# Remodelling a nanobody against a tail assembly chaperone

The target was a tail assembly chaperone from Sphingomonadales. Its site was a largely helical surface, with small hydrophobic residues set among charged ones. All structures here were computed, and any effect on binding is likewise a prediction, not a measurement.

Target sequence: MDLDPQKVLLAAFPLDDVIAALDDWWAKEKEDAALPDDPPAQPDIMKPEVEIDSHRAVRALITLQEVVKIEIPESVIKEGGYDDFDEMKAHLVPQVKALFDKERDKQEKQHA

Starting nanobody: EVQLVESGGGLVQAGGSLRLSCVASGIISSSGLMAWYRQPPGNERDWVATIINGKEYSADSVKGRFTVSRDNAKNTLYLQMNSLEPEDTATYYCWDFLRDIWGQGTLVTVSS

Numbering runs sequentially along each chain, without an antibody scheme. Initially, the nanobody's CDR2 loop faced the target from Asp84 to Ala90, framework residues Tyr37 and Trp47 met target Pro94, and CDR3 reached target Leu15, Ile19 and Lys97. Every substitution was made in the nanobody, and each mutant was built from and compared with the incumbent, the best design so far.

## Tyrosine 57 to arginine, phenylalanine 97 to leucine

This mutant was a poorer predicted binder than the starting design. Tyr57 had rested against target Glu87 and Ala90, and Phe97 against target Leu15 and Ile19. Removing the rings may have cost packing, but the mutant could not be placed reliably.

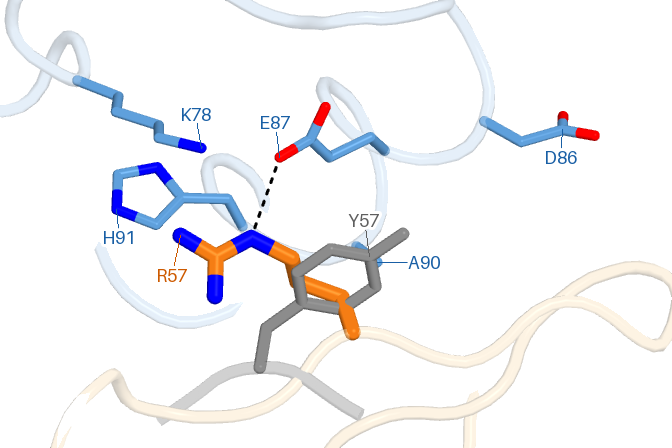
Tyrosine 57 to arginine, with the old side chain gray, the new one orange, and target residues including Glu87 and Ala90 blue. Here and below, any dashes link polar atoms that lie close in one sampled model; the description keeps to bonds found in a majority of the models.

## Lysine 55 to threonine, tyrosine 57 to isoleucine, phenylalanine 97 to leucine

Computed binding went down. Besides the same rings, this mutant gave up the charge with which Lys55 had paired with target Asp84. Its pose was too uncertain to show what the replacements did.

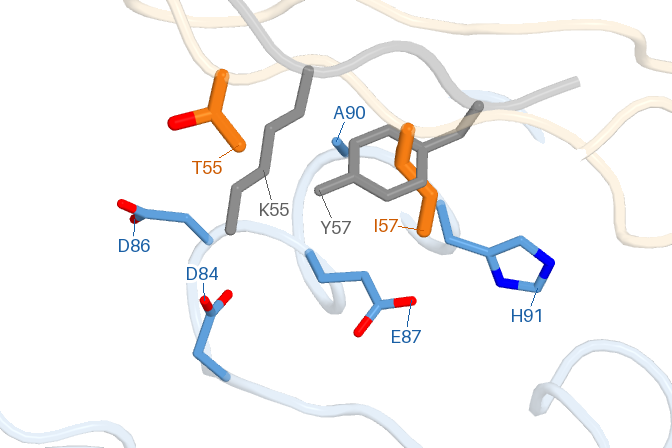
Tyrosine 57 to isoleucine and lysine 55 to threonine, near target Asp84, Glu87 and Ala90.

## Leucine 33 to asparagine, threonine 50 to valine, phenylalanine 97 to valine, aspartate 100 to valine

These substitutions were predicted to impair binding. Thr50 had hydrogen-bonded to the backbone of target Ala90, which valine's side chain cannot do, and Phe97 had supplied hydrophobic bulk. Leu33 and Asp100 had only grazed the target. Without a dependable model, the cause stayed open.

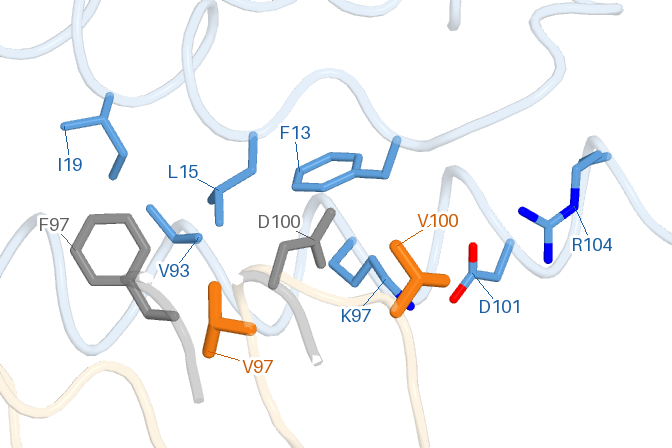
Phenylalanine 97 and aspartate 100 to valine, with target Leu15, Ile19 and Lys97.

## Asparagine 53 to tyrosine, aspartate 100 to leucine

The mutant came out behind in the prediction, leaving the starting design as incumbent. It lacked the Asn53 amide that had hydrogen-bonded to target Asp86, a plausible cost, although no trustworthy pose emerged.

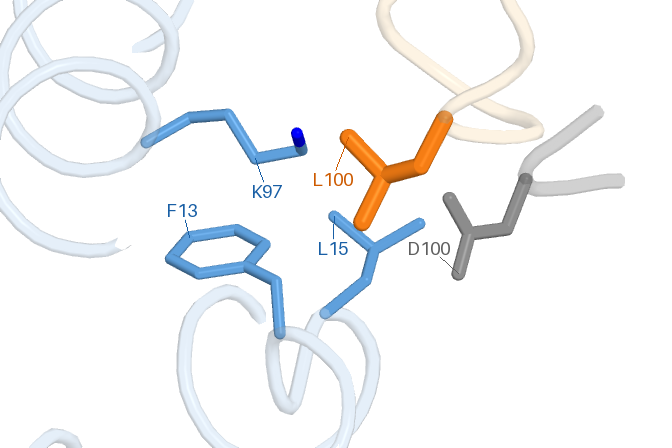
Aspartate 100 to leucine, beside target Phe13, Leu15 and Lys97.

## Isoleucine 52 to tyrosine, asparagine 53 to lysine

This pair made a better predicted binder, which became the incumbent. Ile52 had touched target Asp86, whereas the larger Tyr52 extended across Lys89 and Ala90 as well. Lys53 replaced a neutral hydrogen bond to target Asp86 with a salt bridge. Together, broader packing and complementary charge apparently outweighed the loss of the bridge between Lys55 and target Asp84.

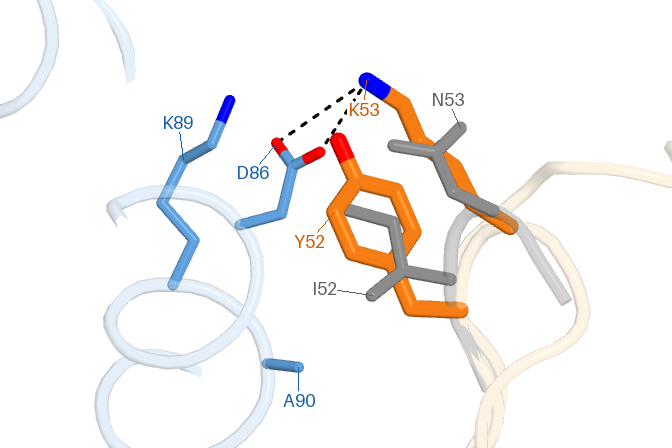
Isoleucine 52 to tyrosine and asparagine 53 to lysine, with target Asp86, Lys89 and Ala90.

## Serine 30 to alanine, leucine 33 to methionine, phenylalanine 97 to leucine, leucine 98 to aspartate

Computed binding went up, and all four substitutions were kept. Where Leu33 had barely reached the surface, the longer, flexible Met33 in CDR1 settled onto target Lys89, Ala90, Val93 and Pro94. Leu97 held target Leu15 and Val93 but released Ile19, while Ala30 and Asp98 made no stable contact. The added packing may have helped, though no substitution was tested alone.

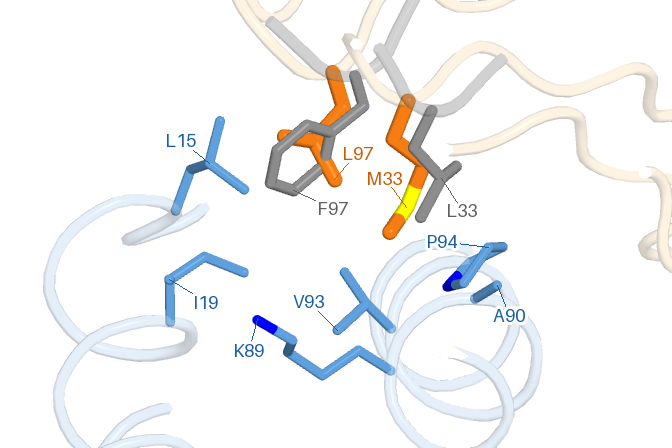
Leucine 33 to methionine and phenylalanine 97 to leucine, among target Leu15, Lys89, Val93 and Pro94.

## Threonine 50 to arginine, tyrosine 52 to proline, tyrosine 57 to phenylalanine, aspartate 100 to glutamate

The prediction put this mutant far behind. In the incumbent, Thr50 and Tyr52 hydrogen-bonded to target Ala90 and Lys89, respectively, and Asp100 paired with target Lys97. Arginine might have crowded the interface and proline distorted CDR2, but the complex was too uncertain to tell.

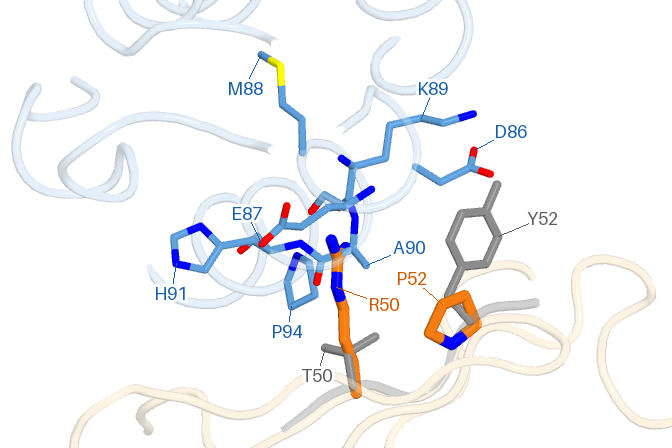
Threonine 50 to arginine and tyrosine 52 to proline, overlaid on the earlier design's pose near target Lys89, Ala90 and Pro94.

## Tryptophan 95 to phenylalanine, leucine 97 to isoleucine

Predicted binding was essentially unchanged, so the incumbent stayed. The smaller Phe95 kept target Lys97 but lost Pro94, while Ile97 kept target Leu15 and exchanged Val93 for Pro94. This part of CDR3 seemed to tolerate a conservative reshuffling of hydrophobic bulk.

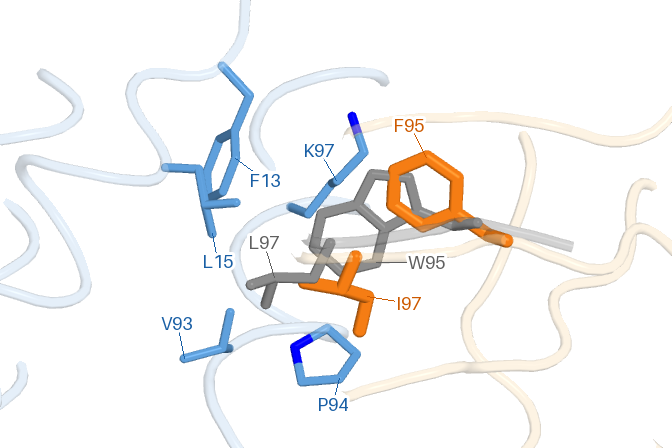
Tryptophan 95 to phenylalanine and leucine 97 to isoleucine, with target Leu15, Pro94 and Lys97.

## Serine 29 to aspartate, glutamate 56 to glycine

This mutant came out ahead in the prediction and took over as incumbent. Neither position touched the target steadily, before or after. Elsewhere, Leu97 gained target Pro94 and Lys97, and Asp98 reached target Leu15, while Met33 lost target Lys89 and Ala90, and Tyr37 lost target Ala98. These mixed shifts offered no clear explanation.

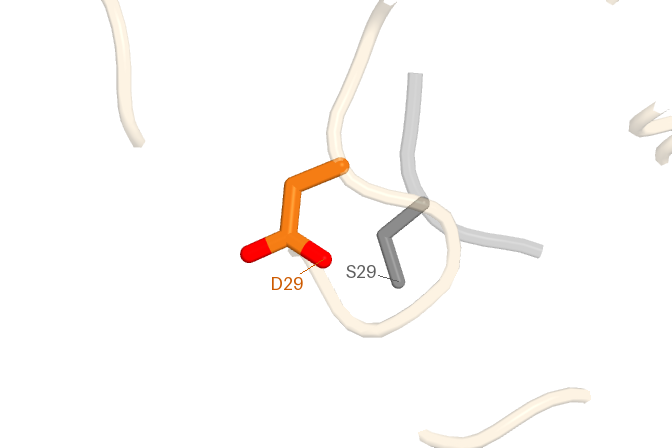
Serine 29 to aspartate, with no target residue close enough to draw.

## Lysine 53 to asparagine, glycine 56 to proline

The pair was predicted to impair binding. Restoring Asn53 reduced the salt bridge with target Asp86 to a hydrogen bond, and CDR3 lost some packing on target Leu15 and Lys97. Pro56 stayed off the surface. Lysine's charge may therefore have been useful despite its proximity to target Lys89.

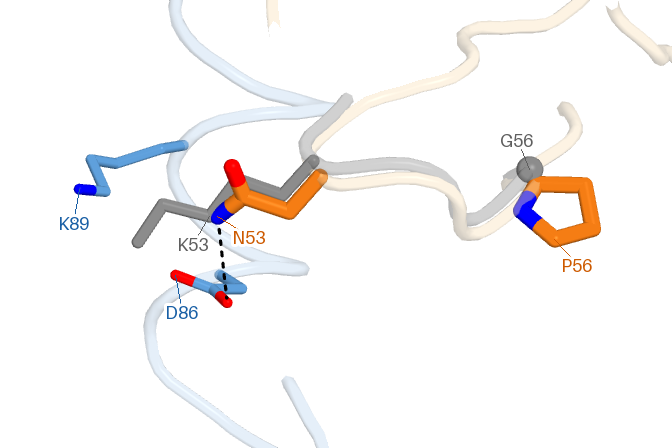
Lysine 53 to asparagine and glycine 56 to proline, with target Asp86 and Lys89.

## Lysine 55 to arginine, aspartate 100 to glycine

The result was a poorer predicted binder. Arg55 formed a salt bridge with target Asp84, which Lys55 had only brushed. However, Gly100 surrendered aspartate's packing and salt bridge with target Lys97, and Asp98 left target Leu15. The new ion pair apparently could not compensate.

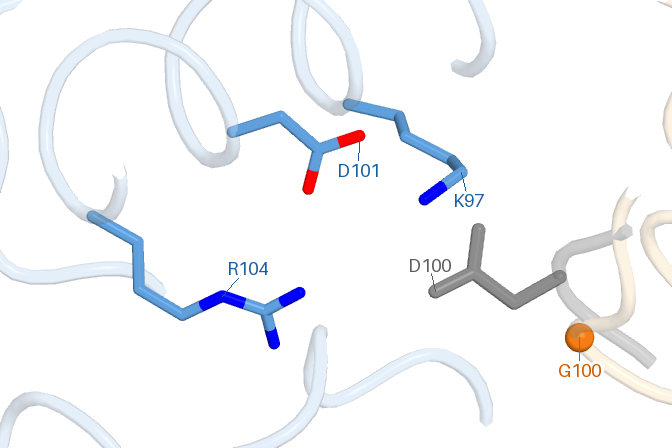
Aspartate 100 to glycine, near target Lys97, Asp101 and Arg104.

## Tyrosine 52 to asparagine, tryptophan 95 to lysine

Computed binding fell steeply. Asn52 lost tyrosine's packing and hydrogen bond with target Lys89. Trp95 had lain against target Lys97 and Ala98; its replacement bridged to target Asp101 but brought a positive charge close to Lys97. Lost aromatic surface and repulsion could both have contributed.

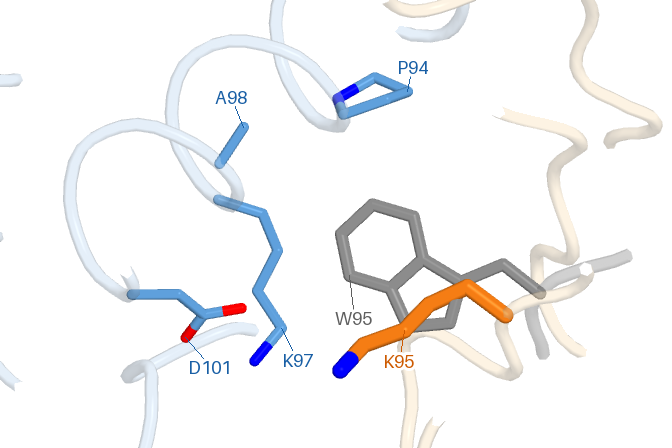
Tryptophan 95 to lysine, with target Pro94, Lys97, Ala98 and Asp101.

## Tyrosine 52 to phenylalanine, aspartate 100 to glutamate

This mutant finished behind in the prediction. Phe52 covered target Asp86, Lys89 and Ala90 but had no hydroxyl to bond with Lys89. Glu100 lay against target Leu15 instead of pairing with Lys97. Preserving the ring and the charge was not enough, perhaps because specific polar contacts mattered.

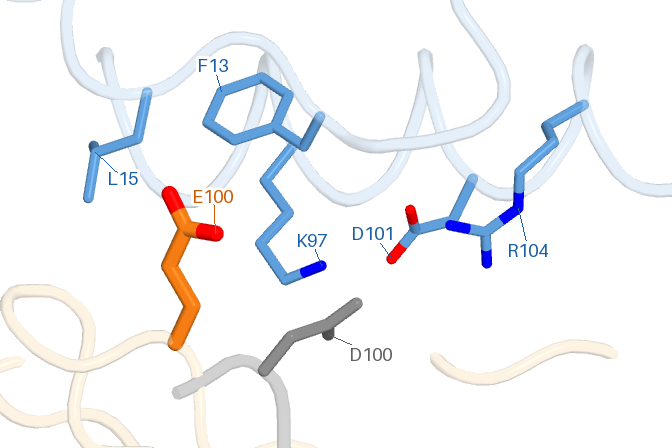
Aspartate 100 to glutamate, with target Leu15, Lys97 and Asp101.

## Threonine 50 to alanine, tyrosine 52 to asparagine, tyrosine 57 to histidine, aspartate 98 to glutamate

This combination was a much poorer predicted binder. Ala50 lost the hydrogen bond to the backbone of target Ala90, Asn52 made no lasting contact, and Glu98 scarcely reached target Leu15. His57 retained tyrosine's partners, target Asp86, Glu87 and Ala90, so the visible damage lay at the other positions.

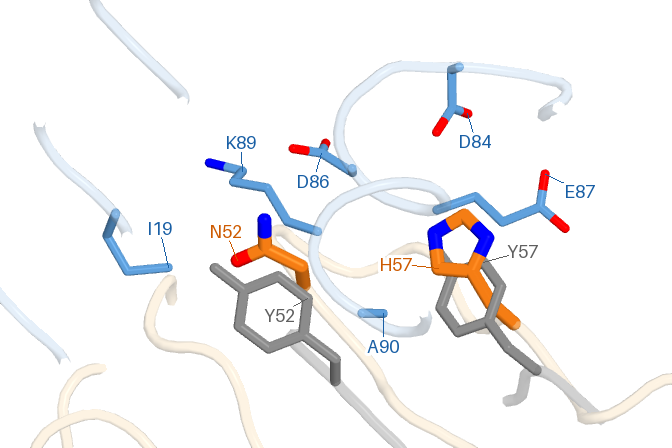
Tyrosine 57 to histidine and tyrosine 52 to asparagine, near target Asp86, Glu87, Lys89 and Ala90.

## Tyrosine 52 to tryptophan, aspartate 98 to tyrosine

Computed binding declined. Trp52 spread over target Asp86, Lys89 and Ala90 without reproducing the hydrogen bond to Lys89. Tyr98 touched target Leu15, as aspartate had, and Leu97 lost target Lys97. Extra aromatic bulk seemingly did not make up for those losses.

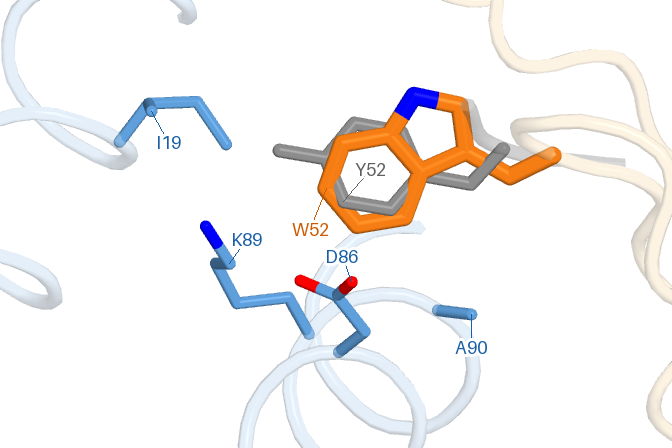
Tyrosine 52 to tryptophan, beside target Asp86, Lys89 and Ala90.

## Lysine 53 to histidine, tyrosine 57 to asparagine

These substitutions were predicted to impair binding severely. His53, probably mostly neutral, offered target Asp86 a hydrogen bond in place of a salt bridge. The small Asn57 touched target His91, abandoning the Asp86, Glu87 and Ala90 surface that tyrosine had covered. Losing charge pairing and packing together could explain the large drop.

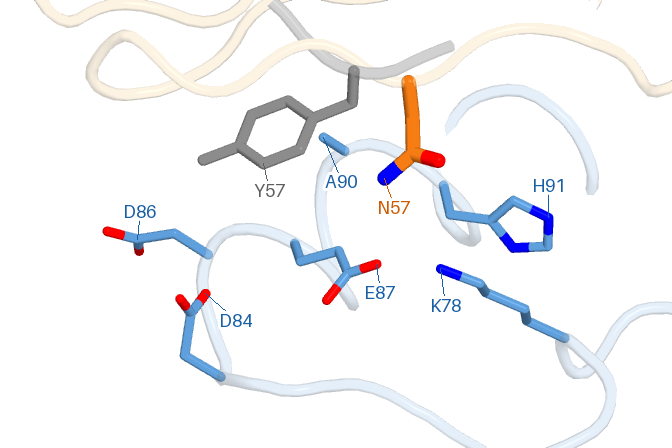
Tyrosine 57 to asparagine, with target Asp86, Glu87, Ala90 and His91.

## Serine 31 to asparagine, glycine 56 to proline, arginine 99 to proline

This set was predicted to improve binding and was carried forward. None of these positions contacted the target steadily in either design. Met33, Tyr37 and Glu44 gained packing on target Lys89, Ala98 and Lys102, respectively, while Leu97 and Asp100 lost some. The prolines might have steadied the loops, but Pro56 had also appeared in a losing mutant, and the contacts did not settle the cause.

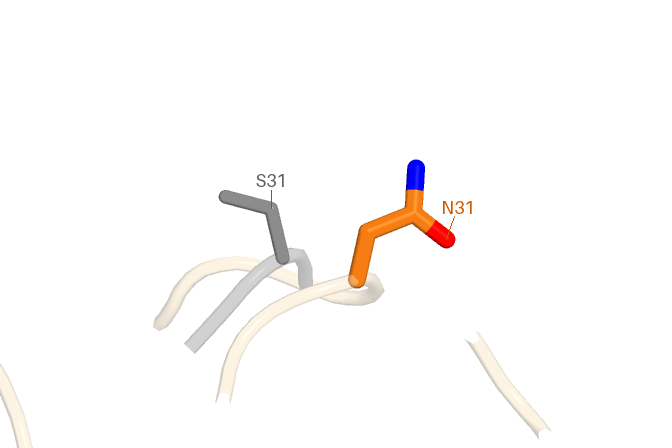
Serine 31 to asparagine, with no target residue within drawing range.

## Tyrosine 52 to phenylalanine, leucine 97 to aspartate, aspartate 100 to glutamate

Against the new incumbent, computed binding went down. Phe52 preserved the packing but lost the hydrogen bond to target Lys89. Asp97 gave up leucine's contact with target Ile19 and put a charge near hydrophobic Leu15, probably a poor match. Glu100 kept the bridge to target Lys97 this time.

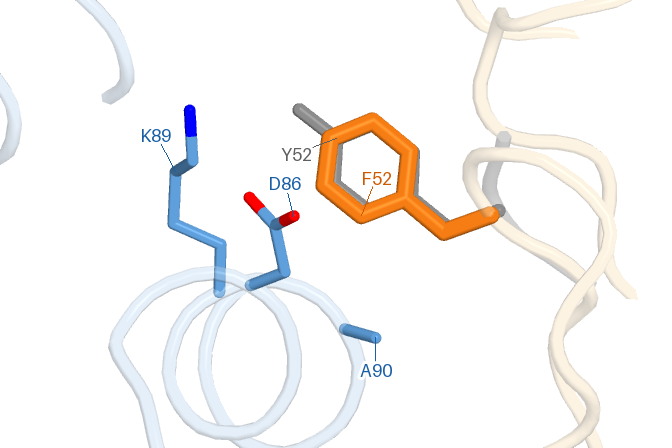
Tyrosine 52 to phenylalanine, with target Asp86, Lys89 and Ala90.

## Isoleucine 28 to leucine, tyrosine 52 to tryptophan, serine 58 to tyrosine, aspartate 98 to glutamate

The mutant came out far behind in the prediction. Trp52 lost target Ala90 and the hydrogen bond to Lys89, while Met33 and Lys53 also shed packing. Glu98 behaved like aspartate, and positions 28 and 58 stayed off the target. The larger ring may have disturbed its neighbours, though indirect effects of the other substitutions remained possible.

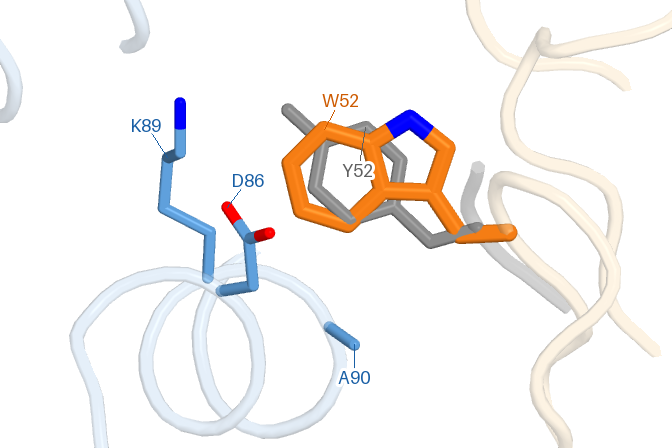
Tyrosine 52 to tryptophan, alongside target Asp86, Lys89 and Ala90.

## The final design and what the predictions favored

The best design overall was the incumbent that acquired Asn31, Pro56 and Pro99. It was a far better predicted binder than the start, with a confidently modelled interface.

Final nanobody: EVQLVESGGGLVQAGGSLRLSCVASGIIDANGMMAWYRQPPGNERDWVATIYKGKPYSADSVKGRFTVSRDNAKNTLYLQMNSLEPEDTATYYCWDLDPDIWGQGTLVTVSS

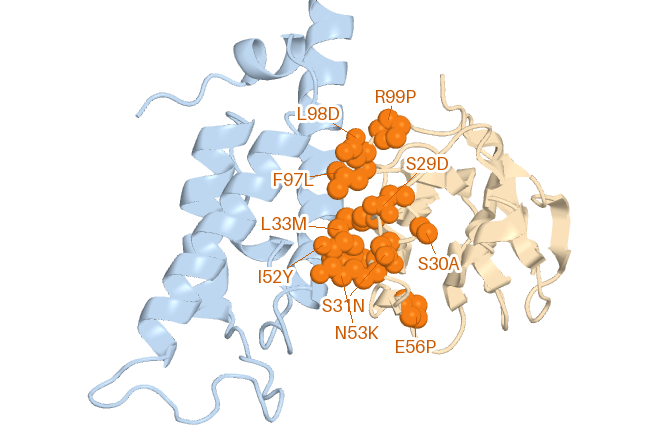
The final complex, with the target pale blue, the nanobody pale orange, and side chains that differ from the start as orange spheres.

Because substitutions always came in groups, preferences at single positions remain inferences. In CDR2, the predictions favored Thr50 bonding to the backbone of target Ala90, Tyr52 offering both ring and hydroxyl to target Lys89, positive Lys53 opposite target Asp86, and aromatic Tyr57 over target Glu87 and Ala90.

Around target Val93 and Pro94, they favored hydrophobic cover from Met33, alongside the unvaried Tyr37 and Trp47. Glu44 and Trp102, also never varied, engaged target Lys102 and Asp101, respectively. CDR3 did best with an aromatic residue at 95 and aspartate at 100 against target Lys97, and an aliphatic residue at 97 facing target Leu15 and Ile19.

The predictions argued against replacing Tyr52, even with another aromatic, removing the charge at 53 or 100, or introducing one at 95 or 97. They favored keeping those contacts while exploring loop positions just outside the interface.